# Designing a minibinder against RecX

The target is the regulatory protein RecX from Gammaproteobacteria.

Target sequence: MRLLARREHSARELAHKLAARGCAASTIDELLQALRQEGLQSDARFAESHARSRVERGYGPLKIRAELAERGVDEGLIEEALAPWSESWMELARGQWQKRFGQPPADRAAWAKQARFLQGRGFPSGLISRLMNEIERDTE

Starting binder sequence: MSLEEAVALFVSLLRITKADVDAMEREVAAKLGDNLPDEDLYYNAADDWPERLVDDRIAEFVRRVNQ

Modelled complex:
Amino acid sequence: MRLLARREHSARELAHKLAARGCAASTIDELLQALRQEGLQSDARFAESHARSRVERGYGPLKIRAELAERGVDEGLIEEALAPWSESWMELARGQWQKRFGQPPADRAAWAKQARFLQGRGFPSGLISRLMNEIERDTE
Amino acid sequence: MSLEEAVALFVSLLRITKADVDAMEREVAAKLGDNLPDEDLYYNAADDWPERLVDDRIAEFVRRVNQ
Repeated sequence: MRLLARREHSARELAHKLAARGCAASTIDELLQALRQEGLQSDARFAESHARSRVERGYGPLKIRAELAERGVDEGLIEEALAPWSESWMELARGQWQKRFGQPPADRAAWAKQARFLQGRGFPSGLISRLMNEIERDTE
Repeated sequence: MSLEEAVALFVSLLRITKADVDAMEREVAAKLGDNLPDEDLYYNAADDWPERLVDDRIAEFVRRVNQ
């Protein structure tokens, strides 16, 4: 997808926006079916594009998964959209930590603050715990 | 309006053009100034503008379909 061509949308998002403006339900259904048949709308492409954009902005898998589910994307497509980063979440989380903090926590309060930041970005608590252990080990 | 005509109209109205991108960049720069030291603020502003554009274009589409 190119920025100058069009923006991807989920089917649920388009249906909601059309209905909110008074488009009849039968017209919405026919339009969406035609767009899908022509390849002009795809939840798969939306999910892939959304995931890539959110990863670039430093978000983790839990937040991205929740955002895609809210937009009506099927679980199988969510897993496919996240698959390219399945081996990268630790490195991505470390990059976000390095950018925001860059220093190991000096005490438990700093540890909790750093962990809360990463949790807010949508990284799983098990991954955060492993990352924080590695950070402490690496500074010794 | 035929289904084929409605599809073509929808695609045309929802296409993001170079002029649209230029307008977005001007609006984002105005909100954040010439220096953009926080990438999160830039991406948040850049995400909001396309959503408003899509909403406006869908409103126009529905107006034409309902005529």

All structures and effects on binding described here are computed predictions, not measurements.

## Phenylalanine in place of Trp49

The Phe49 variant is predicted to engage the target more strongly than the starting design does. Position 49 lies in the binder's third helix, where neither ring makes steady contact with RecX. Elsewhere, binder Met24 begins to pack against target Leu4. The smaller ring may let the binder settle differently, but any such effect is indirect. Phe49 is carried forward.

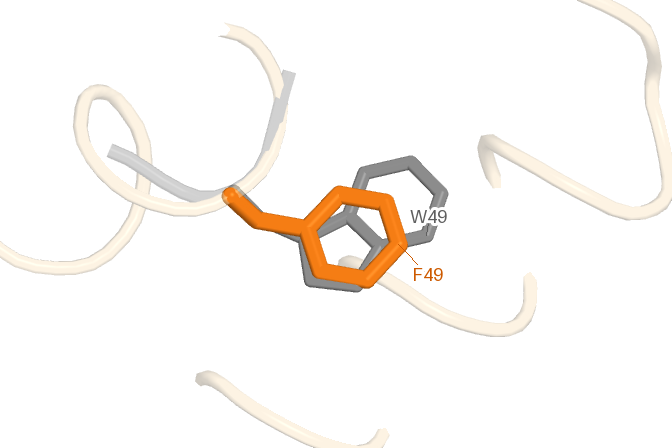
Phenylalanine (orange) in place of binder Trp49 (gray), with no target residue (blue in these close-ups) near enough to be drawn. Each close-up shows one of several predicted models, with close polar atoms joined by dashes; a bond that most other predictions lack is treated as absent in the text.

## Lysine in place of Ala6

With lysine at position 6, predicted binding improves on the best design so far. Alanine, in the first helix, only grazes target Leu31, whereas lysine packs against target Thr27. Its longer side chain probably helps by reaching more surface, and a positive charge is reasonable near target Glu30. The contact between binder Met24 and target Leu4 disappears, so the gain does not depend on it. Lys6 is kept.

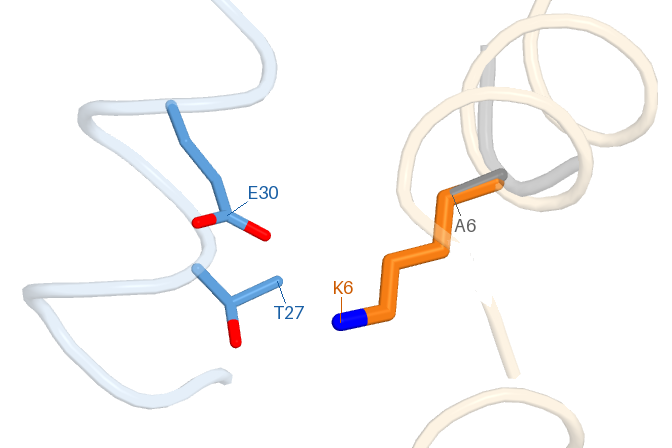
Lysine in place of binder Ala6, with target Thr27 and Glu30.

## Lysine in place of Ile58

Against the best design so far, this substitution likely loses on binding, and by a wide margin. Ile58, in the third helix, packs against target Lys17 and Leu18. Lysine retains these contacts and reaches target Leu14 as well. Nearby, binder Asp55 gains packing on target Lys17 while binder Val54 loses it, and binder Val62 picks up target Gly22.

The added contacts do not help, and chemistry suggests why. Lysine brings a positive charge among leucines, where it would have to give up water, and beside another lysine, which would repel it. Ile58 stays.

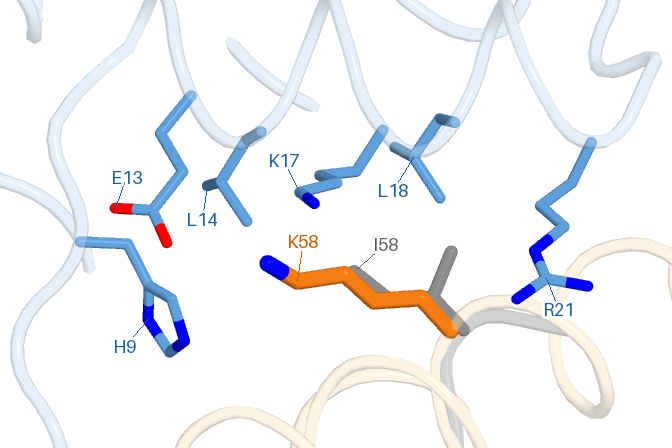
Lysine in place of binder Ile58, with target His9, Glu13, Leu14, Lys17, Leu18 and Arg21.

## Phenylalanine in place of Pro50

Carrying Phe50, the binder forms a modelled interaction stronger than that of the best design so far. Both proline and phenylalanine merely brush target Arg7, so direct contact explains little. Farther away, binder Phe10 gains packing on target Leu18, and binder Asn66 loses a hydrogen bond to the backbone of target Gly22.

Proline cannot donate a backbone hydrogen bond, so replacing it may regularize the third helix and seat the binder better. Phe50 joins Phe49 and Lys6 in the design carried forward.

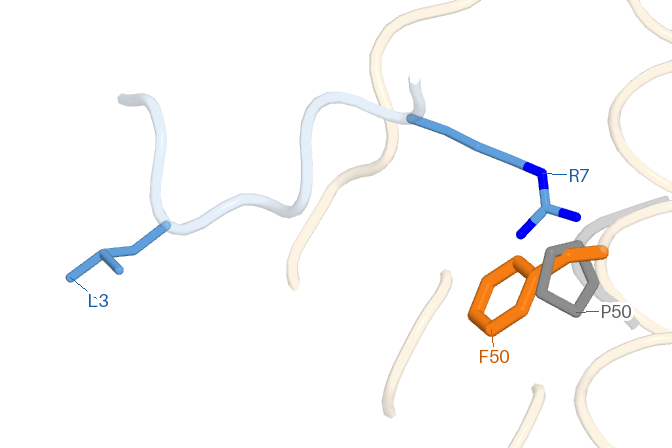
Phenylalanine in place of binder Pro50, with target Leu3 and Arg7.

## Glutamate in place of Ala23

The Glu23 variant is expected to engage the target about as strongly as the best design so far. Neither residue at this position in the second helix touches RecX steadily, so the new charge has no evident partner. Ala23 remains.

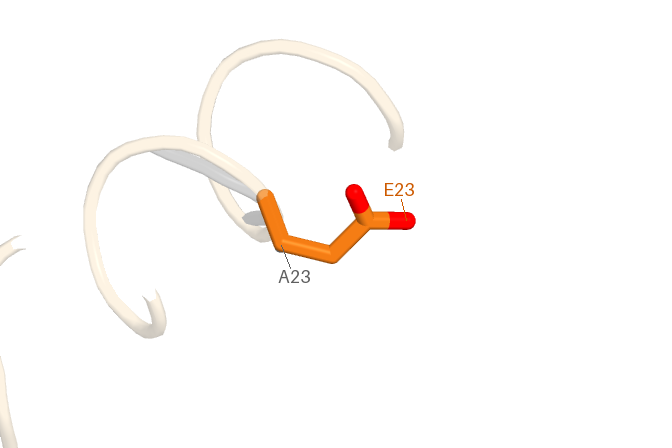
Glutamate in place of binder Ala23, with no target residue close enough to be drawn.

## Histidine in place of Tyr43

Predicted binding holds steady with histidine at position 43. Tyrosine, in the third helix, packs against target Arg57, and histidine does the same. The smaller ring apparently offers enough surface for the arginine to lie against. Tyr43 is retained.

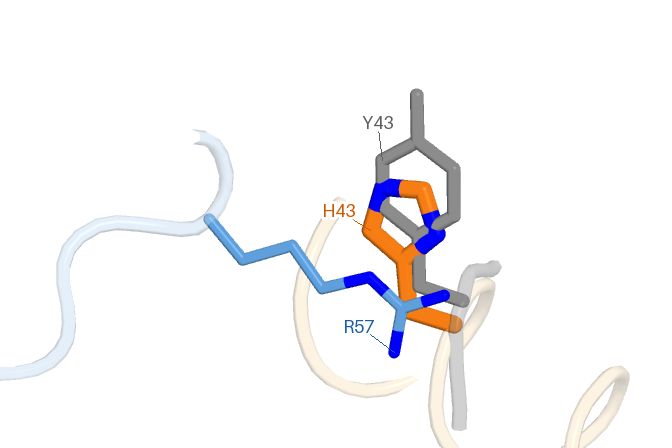
Histidine in place of binder Tyr43, with target Arg57.

## Glutamate in place of Asp40

This substitution likely ties with the best design so far on predicted binding. Asp40, early in the third helix, forms a salt bridge with target Arg121. Glutamate preserves it and adds a hydrogen bond to target Tyr59. The extra bond may be offset by the cost of ordering a longer side chain and removing it from water. Asp40 stays.

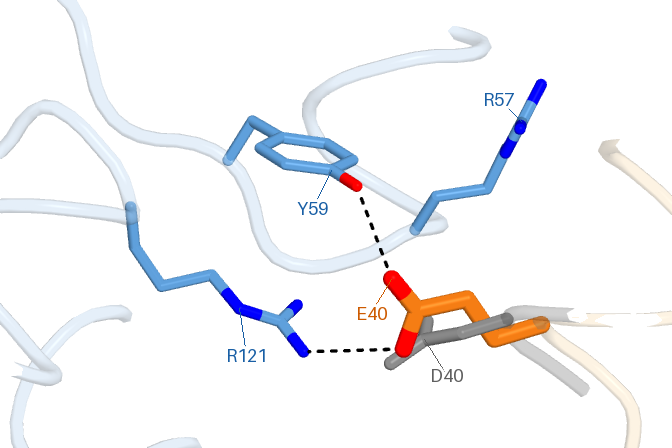
Glutamate in place of binder Asp40, with target Arg57, Tyr59 and Arg121.

## Tyrosine in place of Phe50

With Tyr50, the computed interaction matches that of the best design so far. Tyrosine packs against target Arg7, which phenylalanine only skims. That the closer contact brings no gain fits the idea that the earlier benefit came from removing proline, although only aromatic replacements have been tried. Phe50 is retained.

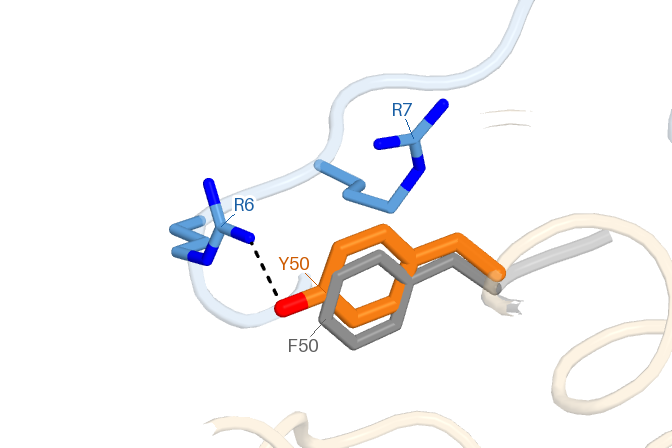
Tyrosine in place of binder Phe50, with target Arg6 and Arg7.

## Isoleucine in place of Val7

The Ile7 variant is predicted to bind about as well as the best design so far. Valine, in the first helix, lightly touches target Leu31, Ala34, Leu35, Glu38 and Leu40. Isoleucine makes firmer contact with Ala34. Both side chains are branched and nonpolar, and this largely hydrophobic surface seems to accept either. Val7 remains.

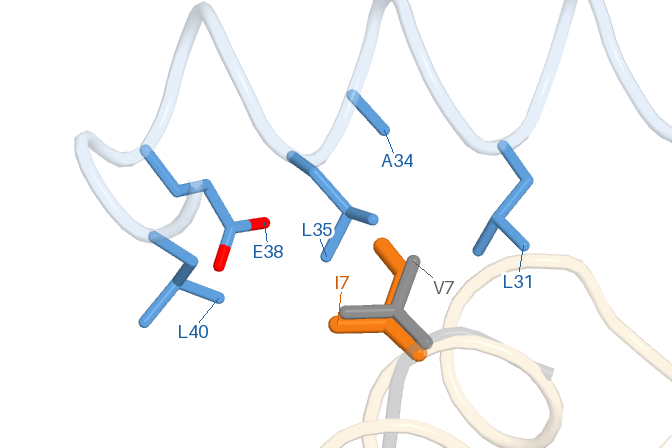
Isoleucine in place of binder Val7, with target Leu31, Ala34, Leu35, Glu38 and Leu40.

## Phenylalanine in place of Thr17

Predicted binding worsens with phenylalanine at position 17. Neither residue in this binder loop makes steady contact with the target, so contacts do not explain the loss. Threonine can hydrogen bond to nearby backbone at the start of a helix, and a bulky ring may remove such support. Thr17 stays.

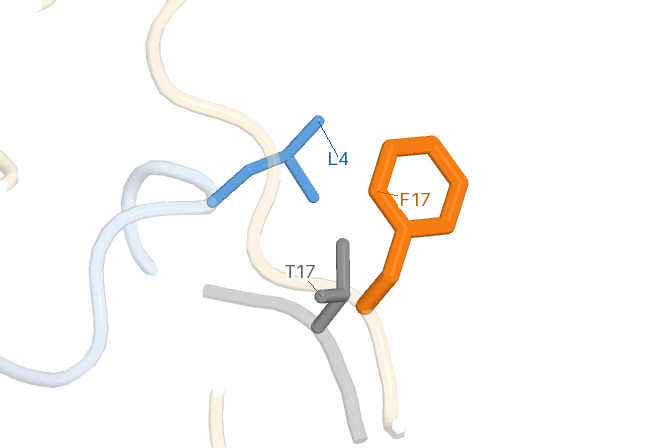
Phenylalanine in place of binder Thr17, with target Leu4.

## Isoleucine in place of Leu3

Set against the best design so far, isoleucine at position 3 is a likely tie in predicted binding. Both isomers pack against target Glu30 and Ala34 from the start of the first helix, so the branching pattern seems unimportant. Binder Lys6 also gains a salt bridge with target Glu30, without an overall benefit. The binder keeps Leu3.

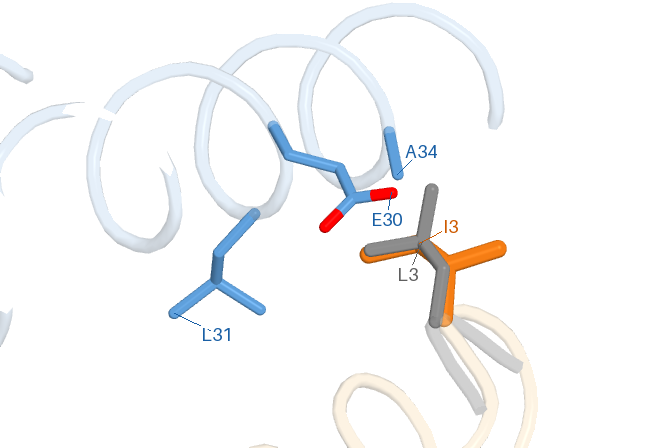
Isoleucine in place of binder Leu3, with target Glu30, Leu31 and Ala34.

## Asparagine in place of Tyr43

Carrying Asn43, the binder makes a modelled interaction on a par with that of the best design so far. Asparagine packs against target Arg57, just as tyrosine and histidine do. An aromatic ring therefore appears unnecessary, perhaps because binder Asp47 already holds this arginine in a salt bridge. Tyr43 again remains.

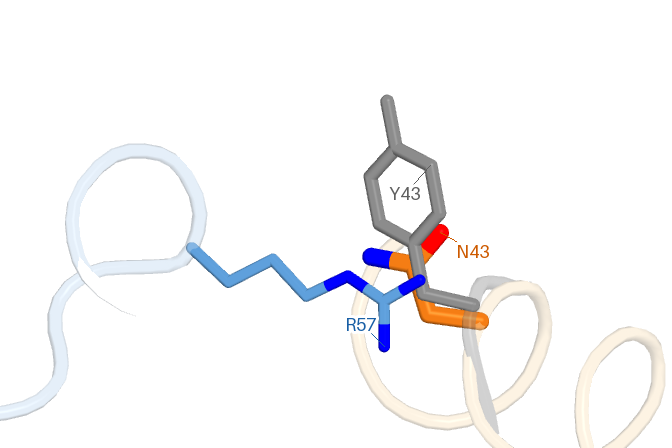
Asparagine in place of binder Tyr43, with target Arg57.

## Histidine in place of Asn66

The His66 variant is expected to engage RecX much as the best design so far does. At the end of the third helix, asparagine grazes target Gly22, and histidine grazes both Gly22 and Cys23. Such peripheral contacts probably contribute little. Binder Lys6 also loses its packing on target Thr27, at no evident cost. Asn66 stays.

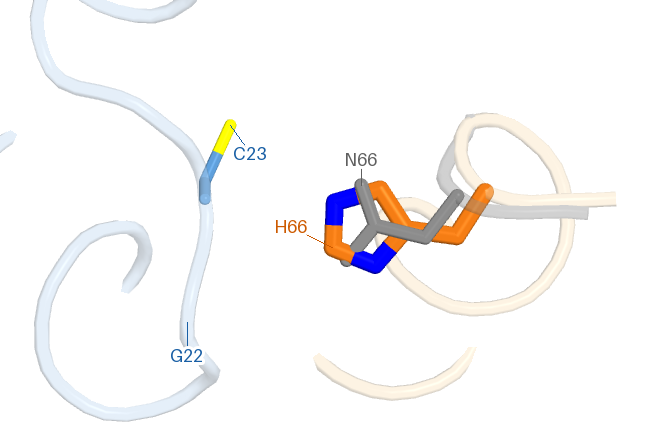
Histidine in place of binder Asn66, with target Gly22 and Cys23.

## Alanine in place of Leu14

With alanine at binder position 14, predicted binding declines. The leucine, in the first helix, lightly touches target His9 and the target's own Leu14, whereas alanine makes no steady contact. Binder Phe10 also loses its packing on target Leu18. The leucine may therefore fill space and support Phe10, one helical turn away, doing more than its faint contacts suggest. The binder keeps Leu14.

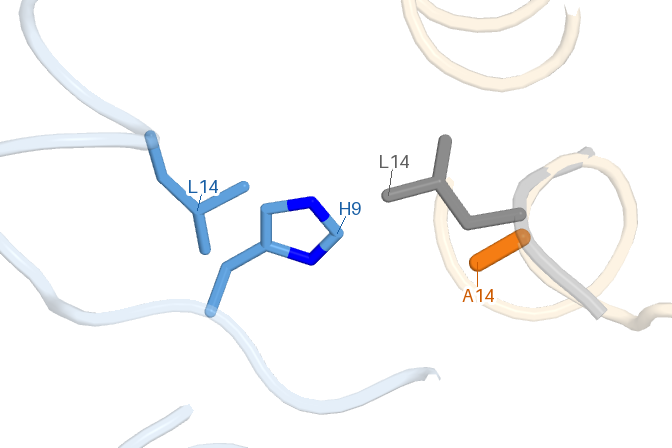
Alanine in place of binder Leu14, with target His9 and Leu14.

## Methionine in place of Val11

This substitution likely draws level with the best design so far on predicted binding. Valine, in the first helix, just reaches target Leu35 and Leu40, and the longer methionine packs against both. Meanwhile, binder Lys6 loses contact with target Thr27. Methionine suits these nonpolar neighbours, but its flexibility may cancel the benefit of closer packing. Val11 remains.

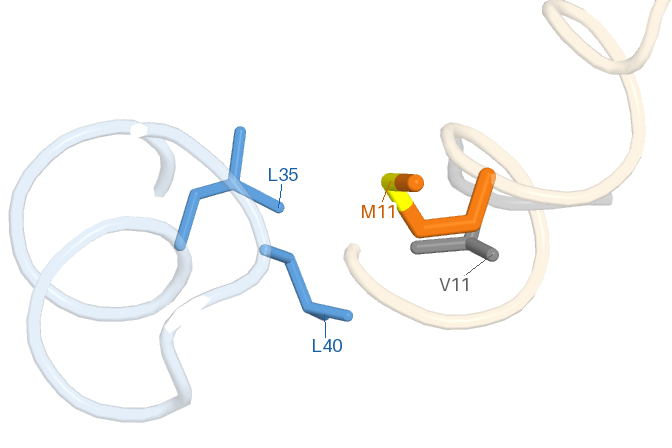
Methionine in place of binder Val11, with target Leu35 and Leu40.

## Glutamine in place of Glu39

With Gln39, the computed interaction is about as strong as that of the best design so far. Glutamate, at the start of the third helix, forms a salt bridge with target Lys99, while neutral glutamine makes only glancing contact with it. The bridge seems dispensable, as is common for charge pairs exposed to water. Glu39 is retained.

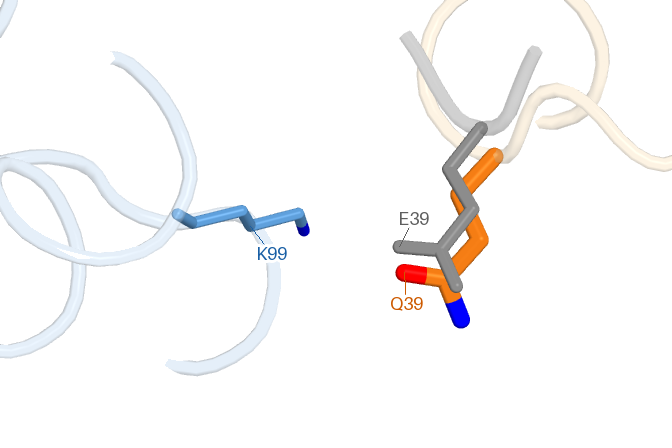
Glutamine in place of binder Glu39, with target Lys99.

## The final design

The best design overall carries lysine in place of Ala6, phenylalanine in place of Trp49 and phenylalanine in place of Pro50. It is predicted to bind far better than the starting design, and its interface is modelled with confidence.

Final binder sequence: MSLEEKVALFVSLLRITKADVDAMEREVAAKLGDNLPDEDLYYNAADDFFERLVDDRIAEFVRRVNQ

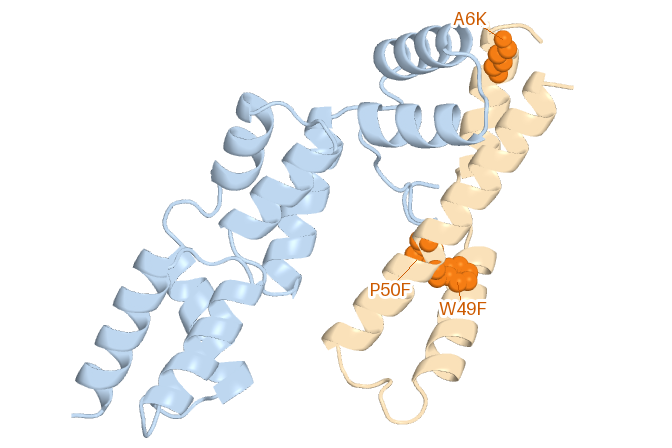
The final complex, with the target in pale blue, the binder in pale orange and the side chains that differ from the start as orange spheres.

## What RecX wants from a binder

The predictions favor nonpolar side chains against the target's Leu14, Leu18, Leu31 and Leu35. Binder Phe10, Ile58 and Phe61 cover this patch, with binder Leu14 apparently supporting them. Around it, binder Leu3 packs on target Glu30 and Ala34, Ile16 on target Ala5, Val54 on target His9 and Lys17, and Ala59 and Val62 on target Arg21. Binder positions 3, 7 and 11 tolerate the alternative nonpolar residues tried.

The modelled interface also pairs binder acids with target bases: Asp40 with Arg121, Asp47 with Arg57, and Glu51 and Asp55 with Lys17. Position 40 accepts either acid, while the other acids named here are untested, as are Phe10 and Phe61. The charge at binder position 39 appears optional, and position 43 accepts tyrosine, histidine or asparagine.

The predictions also favor lysine over alanine at binder position 6, phenylalanine over tryptophan at 49, and phenylalanine or tyrosine over proline at 50. They argue most strongly against lysine at 58, and also against trimming binder Leu14 to alanine or placing phenylalanine at loop position 17. An added contact alone is a poor guide to predicted binding, so ask whether its chemistry fits and how it affects the packing around it.